# Mutating a minibinder against a Prevotella DUF4252 protein

A tyrosine stood out in the binding site of the target, the DUF4252 domain-containing protein from Prevotella sp. oral taxon 376. Set on a strand among largely aliphatic side chains, it was touched by both helices of the starting design, a 63-residue minibinder. All structures and binding effects described here were predicted by computation rather than measured.

Target sequence: MKTVMTIATLFLWWTMPSFAQKDLQIGQAFERFGRSKGCKLVVLNDAELKGYRLRVYKALTYKRLSGEVSEYLKADRKKARKIREVVAEGRITSGYYQMPSSQKGINRYILFANETDQSGALIYIEGTLESDDILKLCYGKR

Starting binder: MSEEEREDLLEELQTEAFIKAPIALVAAVAGPDPDESAVVEGDPEKSMKILEGYLDEEAKKIQ

Modelled complex:
């Protein structure tokens, strides 16, 4: 068996892990941009946030990639329930989306905000929390 | 401002807070150097305690 063909086949299988949101374009954004200069990716698995269980939490901070991140989001947001979007100067500058999920009792969310034309953050959350639970985590008093 | 406008503003601020806190988390867990890249699989218990702290700080700003 030729080694080159075997290696290529294994890489294709390896690059599409089951928890990498393979049906979401932002999964490719995390994979592609997590290694880019000035970009940092934190991945937490099987976490608990204020009593809510999270199967997956990913937070990517990026520089000089706001346009590229937005392109991946455009495809995903077409399939999303759009909980909130902020538009400035004809561009979406932040968003909170619930993505369809085939796993019963598991919800998937994408959040992003661009701080400038160049920098921002992209967050993916997968777990049992509902969309209103995220707002409750940031509930201000008075 | 109407009640509807007030509720919409609150939701916007809550969403913004939930996005800002992770920025601080990433700096704390993956390092603050703006010119380096990092991919970190964090300790879920430790990292979430850090995130919860930043969320609480952002929530105070909404008041």
């Amino acid at each position: 068996m030729k080694t080159v063909m075997t290696i290529a086949t294994l890489f294709l299988w390896w690059t599409m892990p089951s928890f990498a949101q393979k049906d979401l374009q932002i999964g490719q954004a995390f994979e592609r941009f997590g290694r880019s200069k000035g970009c940092k990716l934190v991945v937490l698995n099987d976490a608990e946030l204020k009593g809510y269980r999270l199967r997956v939490y990913k937070a990517l901070t990026y520089k000089r990639l706001s346009g590229e991140v937005s392109e991946y989001l455009k495809a995903d947001r077409k399939k999303a329930r759009k909980i909130r979007e902020v538009v400035a100067e004809g561009r979406i500058t932040s968003g909170y989306y619930q993505m369809p999920s085939s796993q019963k009792g598991i919800n998937r969310y994408i959040l992003f905000a661009n701080e400038t034309d160049q920098s921002g953050a992209l967050i993916y959350i997968e777990g049992t929390l509902e969309s209103d639970d995220i707002l409750k985590l940031c509930y201000g008093k008075r | 401002m109407s009640e509807e406008e007030r509720e919409d503003l609150l939701e916007e601020l809550q969403t913004e807070a939930f996005i800002k806190a992770p920025i601080a988390l990433v700096a704390a867990v993956a390092g603050p150097d703006p010119d380096e890249s990092a991919v970190v699989e964090g300790d879920p218990e430790k990292s979430m305690k850090i995130l919860e702290g930043y969320l609480d700080e952002e929530a105070k700003k909404i008041q």

That tyrosine was Tyr57. The binder's first helix ran from the target's Arg84 toward Lys40, placing its own Phe18 and Ile19 on hydrophobic surface along the way. A short binder strand paired with the target's backbone from Cys39 to Val43, and the second helix covered the target's Leu44 and Leu49. Each mutant was made from, and compared with, the parent sequence, meaning the best design up to that point.

## P22N and L25F

With P22N and L25F together in the first helix, predicted affinity increased greatly, and this mutant became the parent sequence. The binder's Pro22 had rested against the target's Tyr57 and Ile123. Asn22 kept both contacts and added a hydrogen bond to Tyr57. Binder Leu25 had touched only that tyrosine, whereas Phe25 also reached the target's Val42 and Leu44.

An amide can pair with a tyrosine hydroxyl, removing a proline may relieve helical strain, and a phenyl ring can cover more nonpolar surface. Any of these could have contributed, since neither mutation was tried alone. Elsewhere, binder Glu36 gained a backbone hydrogen bond to the target's Lys40. The improvement came despite losses around the binder's strand, where Val39 left the target's Gly34, and Glu41 and Gly42 gave up hydrogen bonds to the target's Asn45 and Val43.

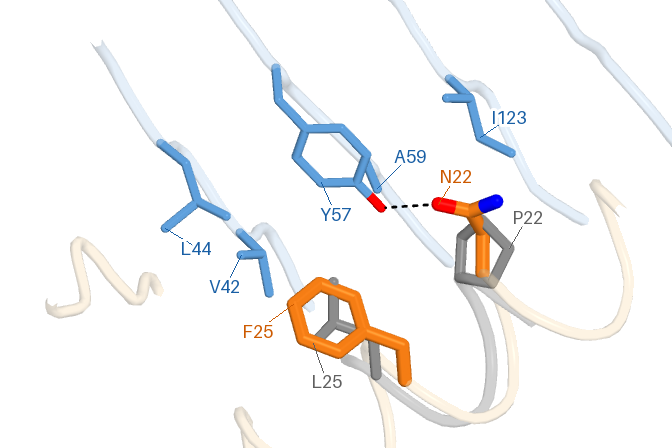
P22N and L25F beside target Val42, Leu44, Tyr57 and Ile123, with old side chains in gray, new ones in orange and target residues in blue. In every panel, a dashed line is a polar contact in that particular model; a bond that most other predictions lack is treated as absent in the text.

## E12S

E12S left computed binding about the same and was not kept. In the parent sequence, Glu12 of the first helix formed a salt bridge with the target's Arg84, while serine merely touched that arginine. The bridge appeared dispensable, perhaps because the binder's Asp8 offered another negative charge nearby.

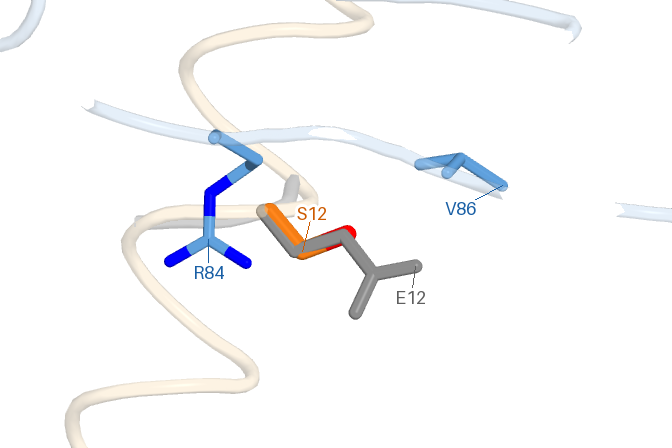
E12S with target Arg84 and Val86.

## I62L

The I62L mutant scored level with the parent sequence, which stayed in place. At this position near the end of the second helix, isoleucine and leucine alike only grazed the target's Cys138, so their different branching probably had little to act on. Binder Val29 lost its contact with the target's Val42 at no evident cost.

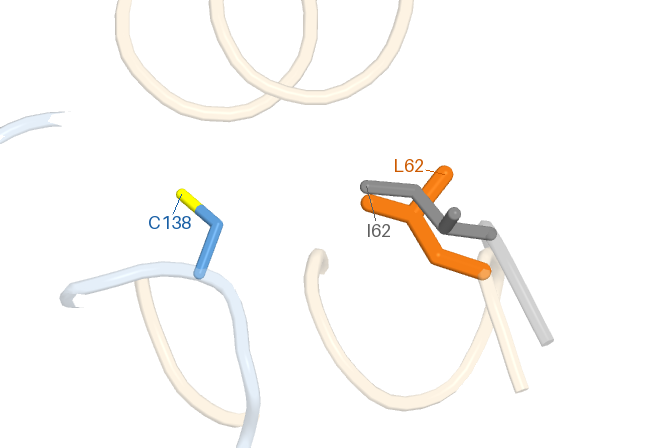
I62L with target Cys138.

## A59S and I62L

Combining A59S with I62L made no appreciable difference to predicted affinity, and neither was carried forward. Ala59 in the binder's second helix had sat against the target's Cys138. Ser59 only brushed target Leu137, Cys138 and Tyr139, and binder Leu62 made similarly faint contact from Cys138 to Gly140. Meanwhile, binder Gln14 gained a hydrogen bond to the backbone of the target's Leu135, with no net benefit.

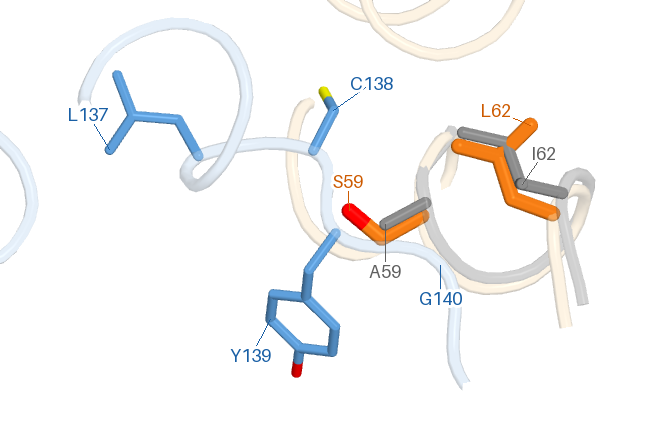
A59S and I62L near target Leu137, Cys138, Tyr139 and Gly140.

## D8E

After D8E, the modelled interface was neither better nor worse, so the parent sequence stood. Asp8, early in the first helix, had made a salt bridge with the target's Arg84. The longer glutamate kept the charge but engaged that residue through a backbone hydrogen bond instead, suggesting that the exact geometry here mattered little.

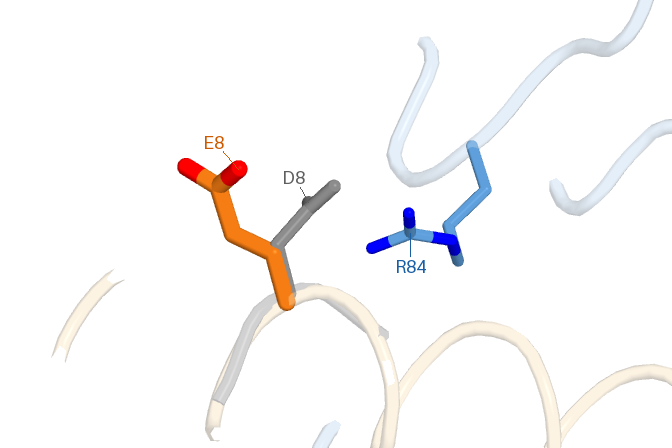
D8E with target Arg84.

## Q14R

Q14R was expected to leave affinity essentially unchanged and was set aside. Gln14 on the first helix lay against the target's Leu135. Arginine preserved that contact and extended to the target's Tyr139. A long, flexible side chain pays a price for being held still, which may have offset the added reach.

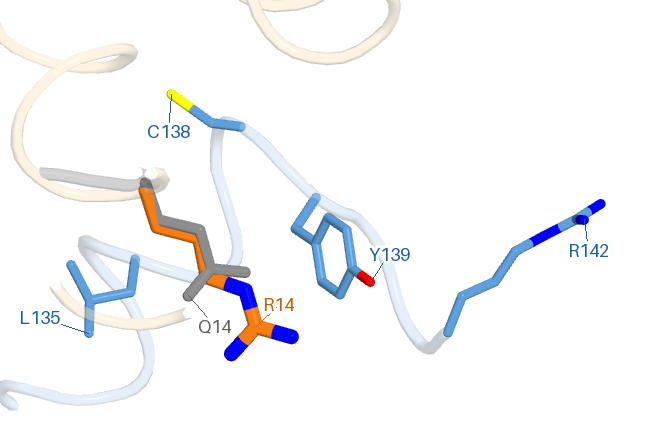
Q14R among target Leu135, Cys138, Tyr139 and Arg142.

## E36R

Computed binding held steady with E36R, and the parent sequence was retained. This binder loop residue made a backbone hydrogen bond to the target's Lys40 whether it was glutamate or arginine. An interaction through the main chain would explain why even a charge reversal was tolerated beside a lysine.

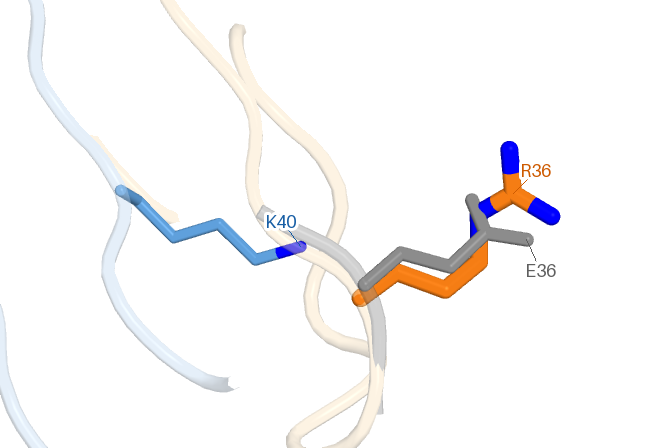
E36R with target Lys40.

## V39D and L51S

With V39D and L51S, the modelled interface deteriorated, and the pair was rejected. Val39 on the binder's strand had leaned on the target's Arg35 and Leu41, but aspartate found no lasting partner. In the second helix, Leu51 had met the target's Leu49 and Tyr57, whereas serine scarcely reached Leu49 and lost the tyrosine.

Both mutations replaced a nonpolar contact with a group that prefers water, so lost hydrophobic packing was the likely cause, though their shares could not be separated. A restored hydrogen bond from binder Glu41 to the target's Asn45 did not make up the difference.

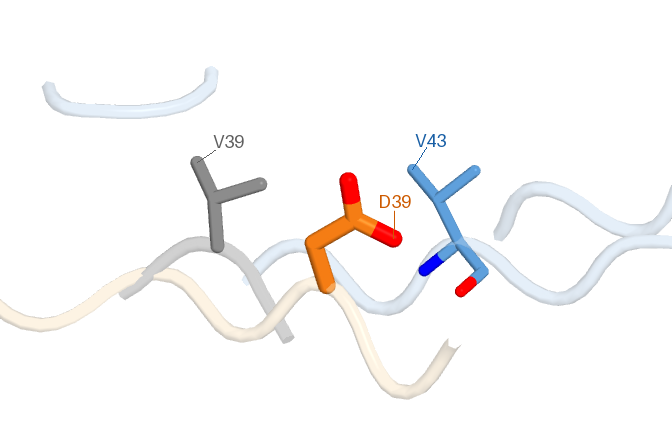
V39D near target Val43, with the old binder laid onto the new pose.

## F18W and V29W

The mutant carrying F18W and V29W scored below the parent sequence and was dropped. Binder Phe18 had occupied a hydrophobic pocket formed by the target's Leu111, Ile125, Ile134, Leu137 and Cys138. Trp18 kept those neighbours and added target Leu49. Farther along the first helix, Trp29 touched the target's Val42, as valine had.

However, the binder's Phe25 and Met48 both lost contact with the target's Leu44. One or both bulky indole rings may have shifted the helices out of a closer fit, but neither mutation was tested separately.

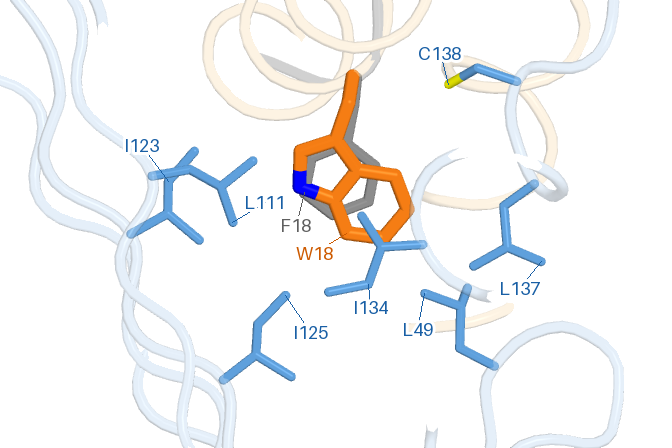
F18W among target Leu49, Leu111, Ile123, Ile125, Ile134, Leu137 and Cys138.

## L10M and Q63L

Predicted affinity hardly moved with L10M and Q63L, and neither was adopted. Leu10 in the first helix had touched the target's Tyr139, while methionine made no consistent contact. At the binder's C terminus, Gln63 had lacked a stable partner, and leucine only skimmed the target's Lys141. Both positions seemed peripheral.

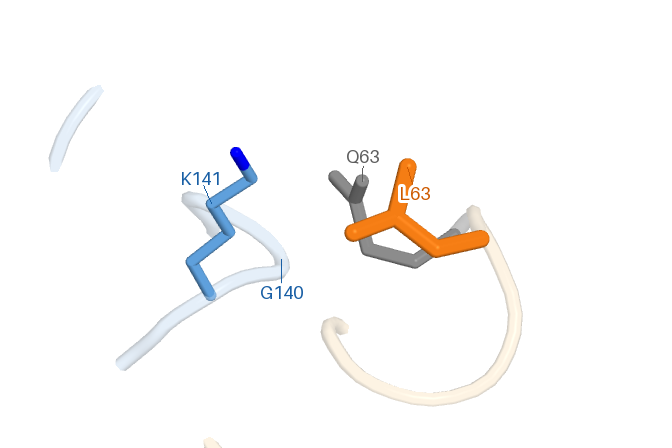
Q63L with target Gly140 and Lys141.

## S47Q

Computed binding went up with S47Q, and this mutant became the parent sequence, retaining Asn22 and Phe25. Both serine and glutamine at this second-helix position contacted the target's Leu44. The changes in partners lay elsewhere: binder Glu36 gained a main-chain hydrogen bond with the target's Gly38, and binder Met48 came against the target's Tyr57. The binder's Glu11, Ile23 and Phe25 lost packing against target Arg84, Thr61 and Leu44, respectively.

Glutamine favors helices more than serine does and has more length to lay against a leucine, so it may have steadied the helix and adjusted its seating. The gain belonged to this mutation, although the contacts alone did not explain it.

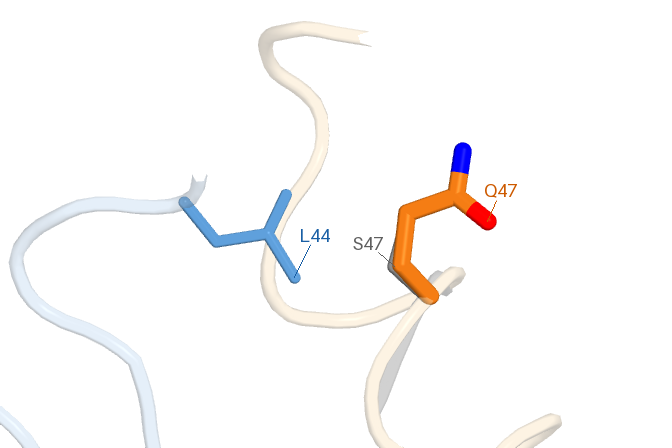
S47Q with target Leu44.

## E11L and A59S

E11L with A59S scored about the same as the new parent sequence and was not retained. Glu11 in the first helix had formed a salt bridge with the target's Arg84 and touched Leu135, but also lay near the like charge of target Asp132. Leucine removed that repulsion and rested against Arg84 and Leu135. It gave up the bridge, and binder Asp8 also lost its salt bridge and hydrogen bond to Arg84.

In the second helix, Ser59 stayed against the target's Cys138 and exchanged alanine's packing against Tyr139 for a hydrogen bond to its backbone. Gains and losses may have cancelled, or each may have been small.

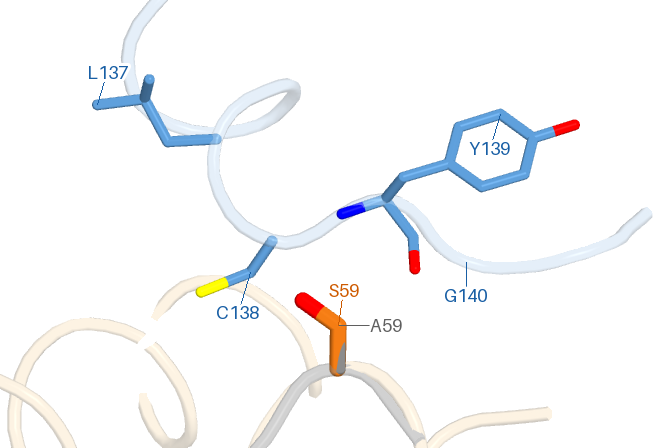
A59S near target Leu137, Cys138, Tyr139 and Gly140.

## L10V and A59S

Pairing L10V with A59S left predicted affinity where it was, and the parent sequence remained. Neither leucine nor valine at binder position 10 had a steady partner on the target. Binder Ser59 kept the contact with the target's Cys138 but not with Tyr139, so its hydrogen bond in the preceding mutant did not look like a dependable feature.

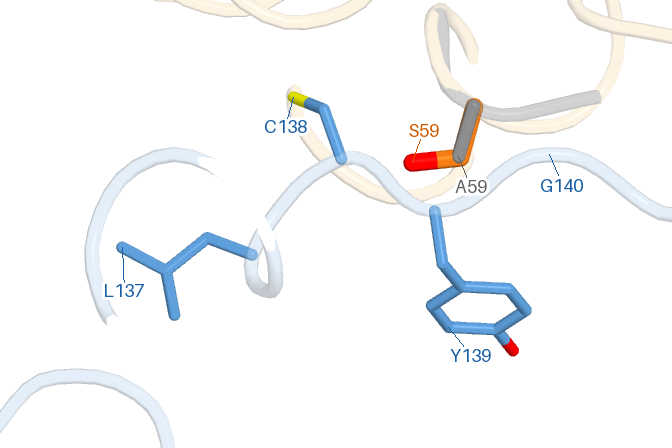
A59S beside the target stretch from Leu137 to Gly140.

## E58L

E58L had no clear effect on computed binding and was not kept. Neither glutamate nor leucine at this second-helix position engaged the target consistently, so the extra hydrophobic surface presumably went unused. In the binder's loop, Pro34 gained contact with the target's Lys63, while Ser37 lost a hydrogen bond to the backbone of target Arg35.

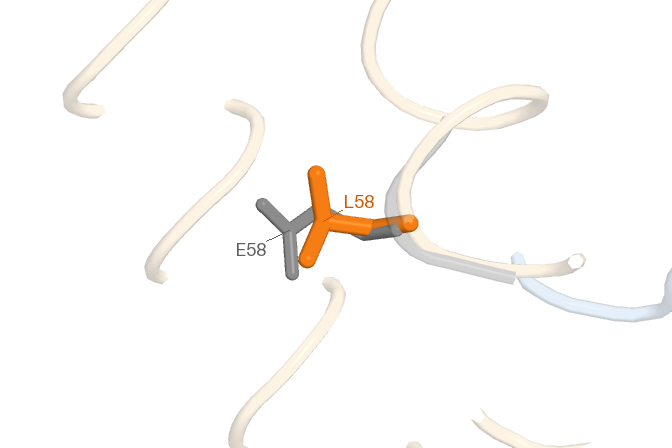
E58L, with no target residue close enough to be drawn.

## A59S

On its own, A59S scored on a par with the parent sequence, which kept its alanine. Serine again touched the target's Cys138 and lost Tyr139. Binder Gln14 formed a hydrogen bond to the backbone of target Leu135, as in every mutant containing A59S. That bond recurred reliably without ever bringing a predicted advantage.

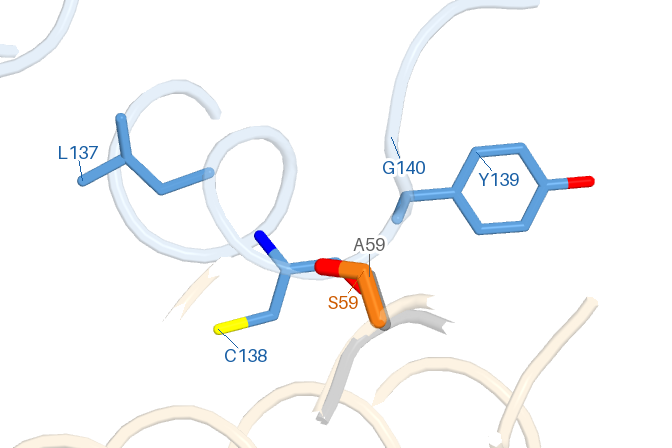
A59S with target Leu137, Cys138, Tyr139 and Gly140.

## T15I and E58L

The modelled interface fared about equally with T15I and E58L, and the pair was set aside. Thr15 in the first helix had contacted the target's Tyr96, and isoleucine also reached target Arg84 and Leu135. Binder Leu58 again had no steady partner, and binder Pro34 again met the target's Lys63. Broader coverage did not translate into a gain.

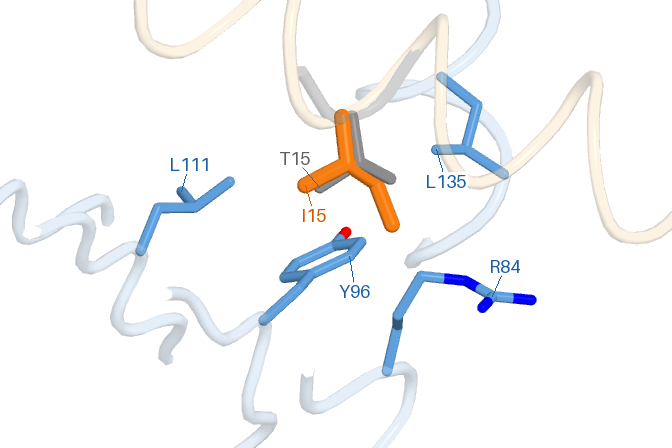
T15I among target Arg84, Tyr96, Leu111 and Leu135.

## T15I

T15I alone was expected neither to enhance nor to reduce affinity, and the parent sequence stood. Binder Ile15 again touched the target's Arg84, Tyr96 and Leu135. The similar outcome made it unlikely that E58L had masked a benefit. Threonine and isoleucine are both branched near the backbone, and this partly polar patch seemed to accept either.

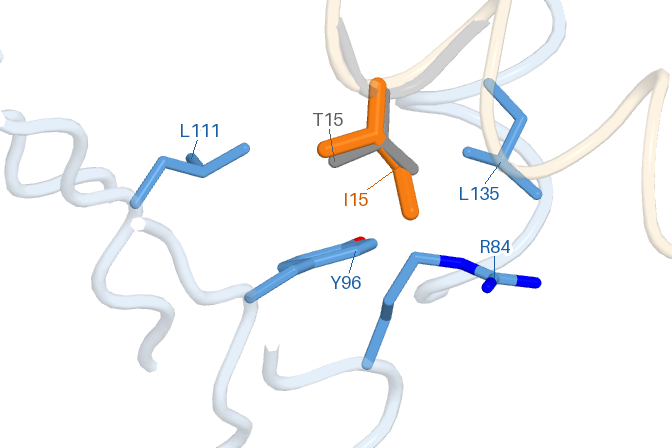
T15I with target Arg84, Tyr96, Leu111 and Leu135.

## The design carrying P22N, L25F and S47Q

The best design overall combined P22N, L25F and S47Q. It scored far above the starting binder, and its interface was predicted with confidence.

Final binder: MSEEEREDLLEELQTEAFIKANIAFVAAVAGPDPDESAVVEGDPEKQMKILEGYLDEEAKKIQ

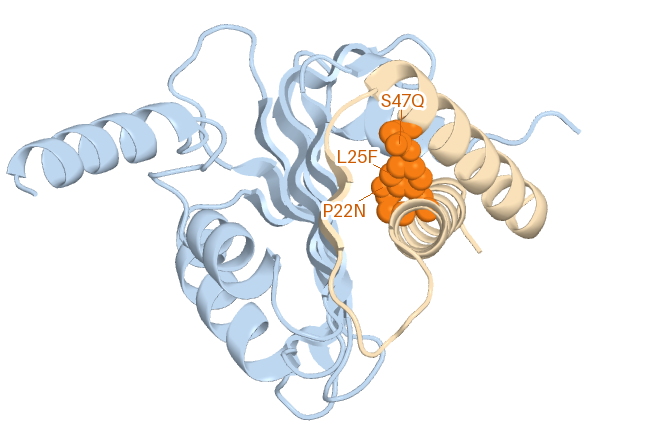
The whole final complex, with the target in pale blue, the binder in pale orange and the side chains changed by P22N, L25F and S47Q as orange spheres.

## What the predictions favored

The predictions favored surrounding the target's Tyr57 with hydrophobic side chains while giving it a polar partner. Binder Asn22 supplied the hydrogen bond, and Phe25, Met48 and Leu51 supplied packing, although the benefit of Asn22 and Phe25 was established only as a pair. Glutamine was preferred to serine at binder position 47, beside the target's Leu44.

The rest of the modelled interface relied on binder Phe18 and Ile19 in the hydrophobic patch around target Leu111, and on backbone pairing of binder Ala38 and Val40 with the target's Cys39 to Val43 strand. Acidic binder residues met the target's Arg84 and Lys50, though individual salt bridges to Arg84 appeared replaceable.

The predictions argued against making binder Val39 and Leu51 polar together, and against enlarging positions 18 and 29 to tryptophan together. The substitutions tried at binder positions 8, 10, 11, 12, 14, 15, 36, 58, 59, 62 and 63 made little difference. Overall, they favored nonpolar side chains sized to fit the core, an intact strand pairing and a hydrogen-bond partner for the tyrosine, with little reward for added contacts at the rim.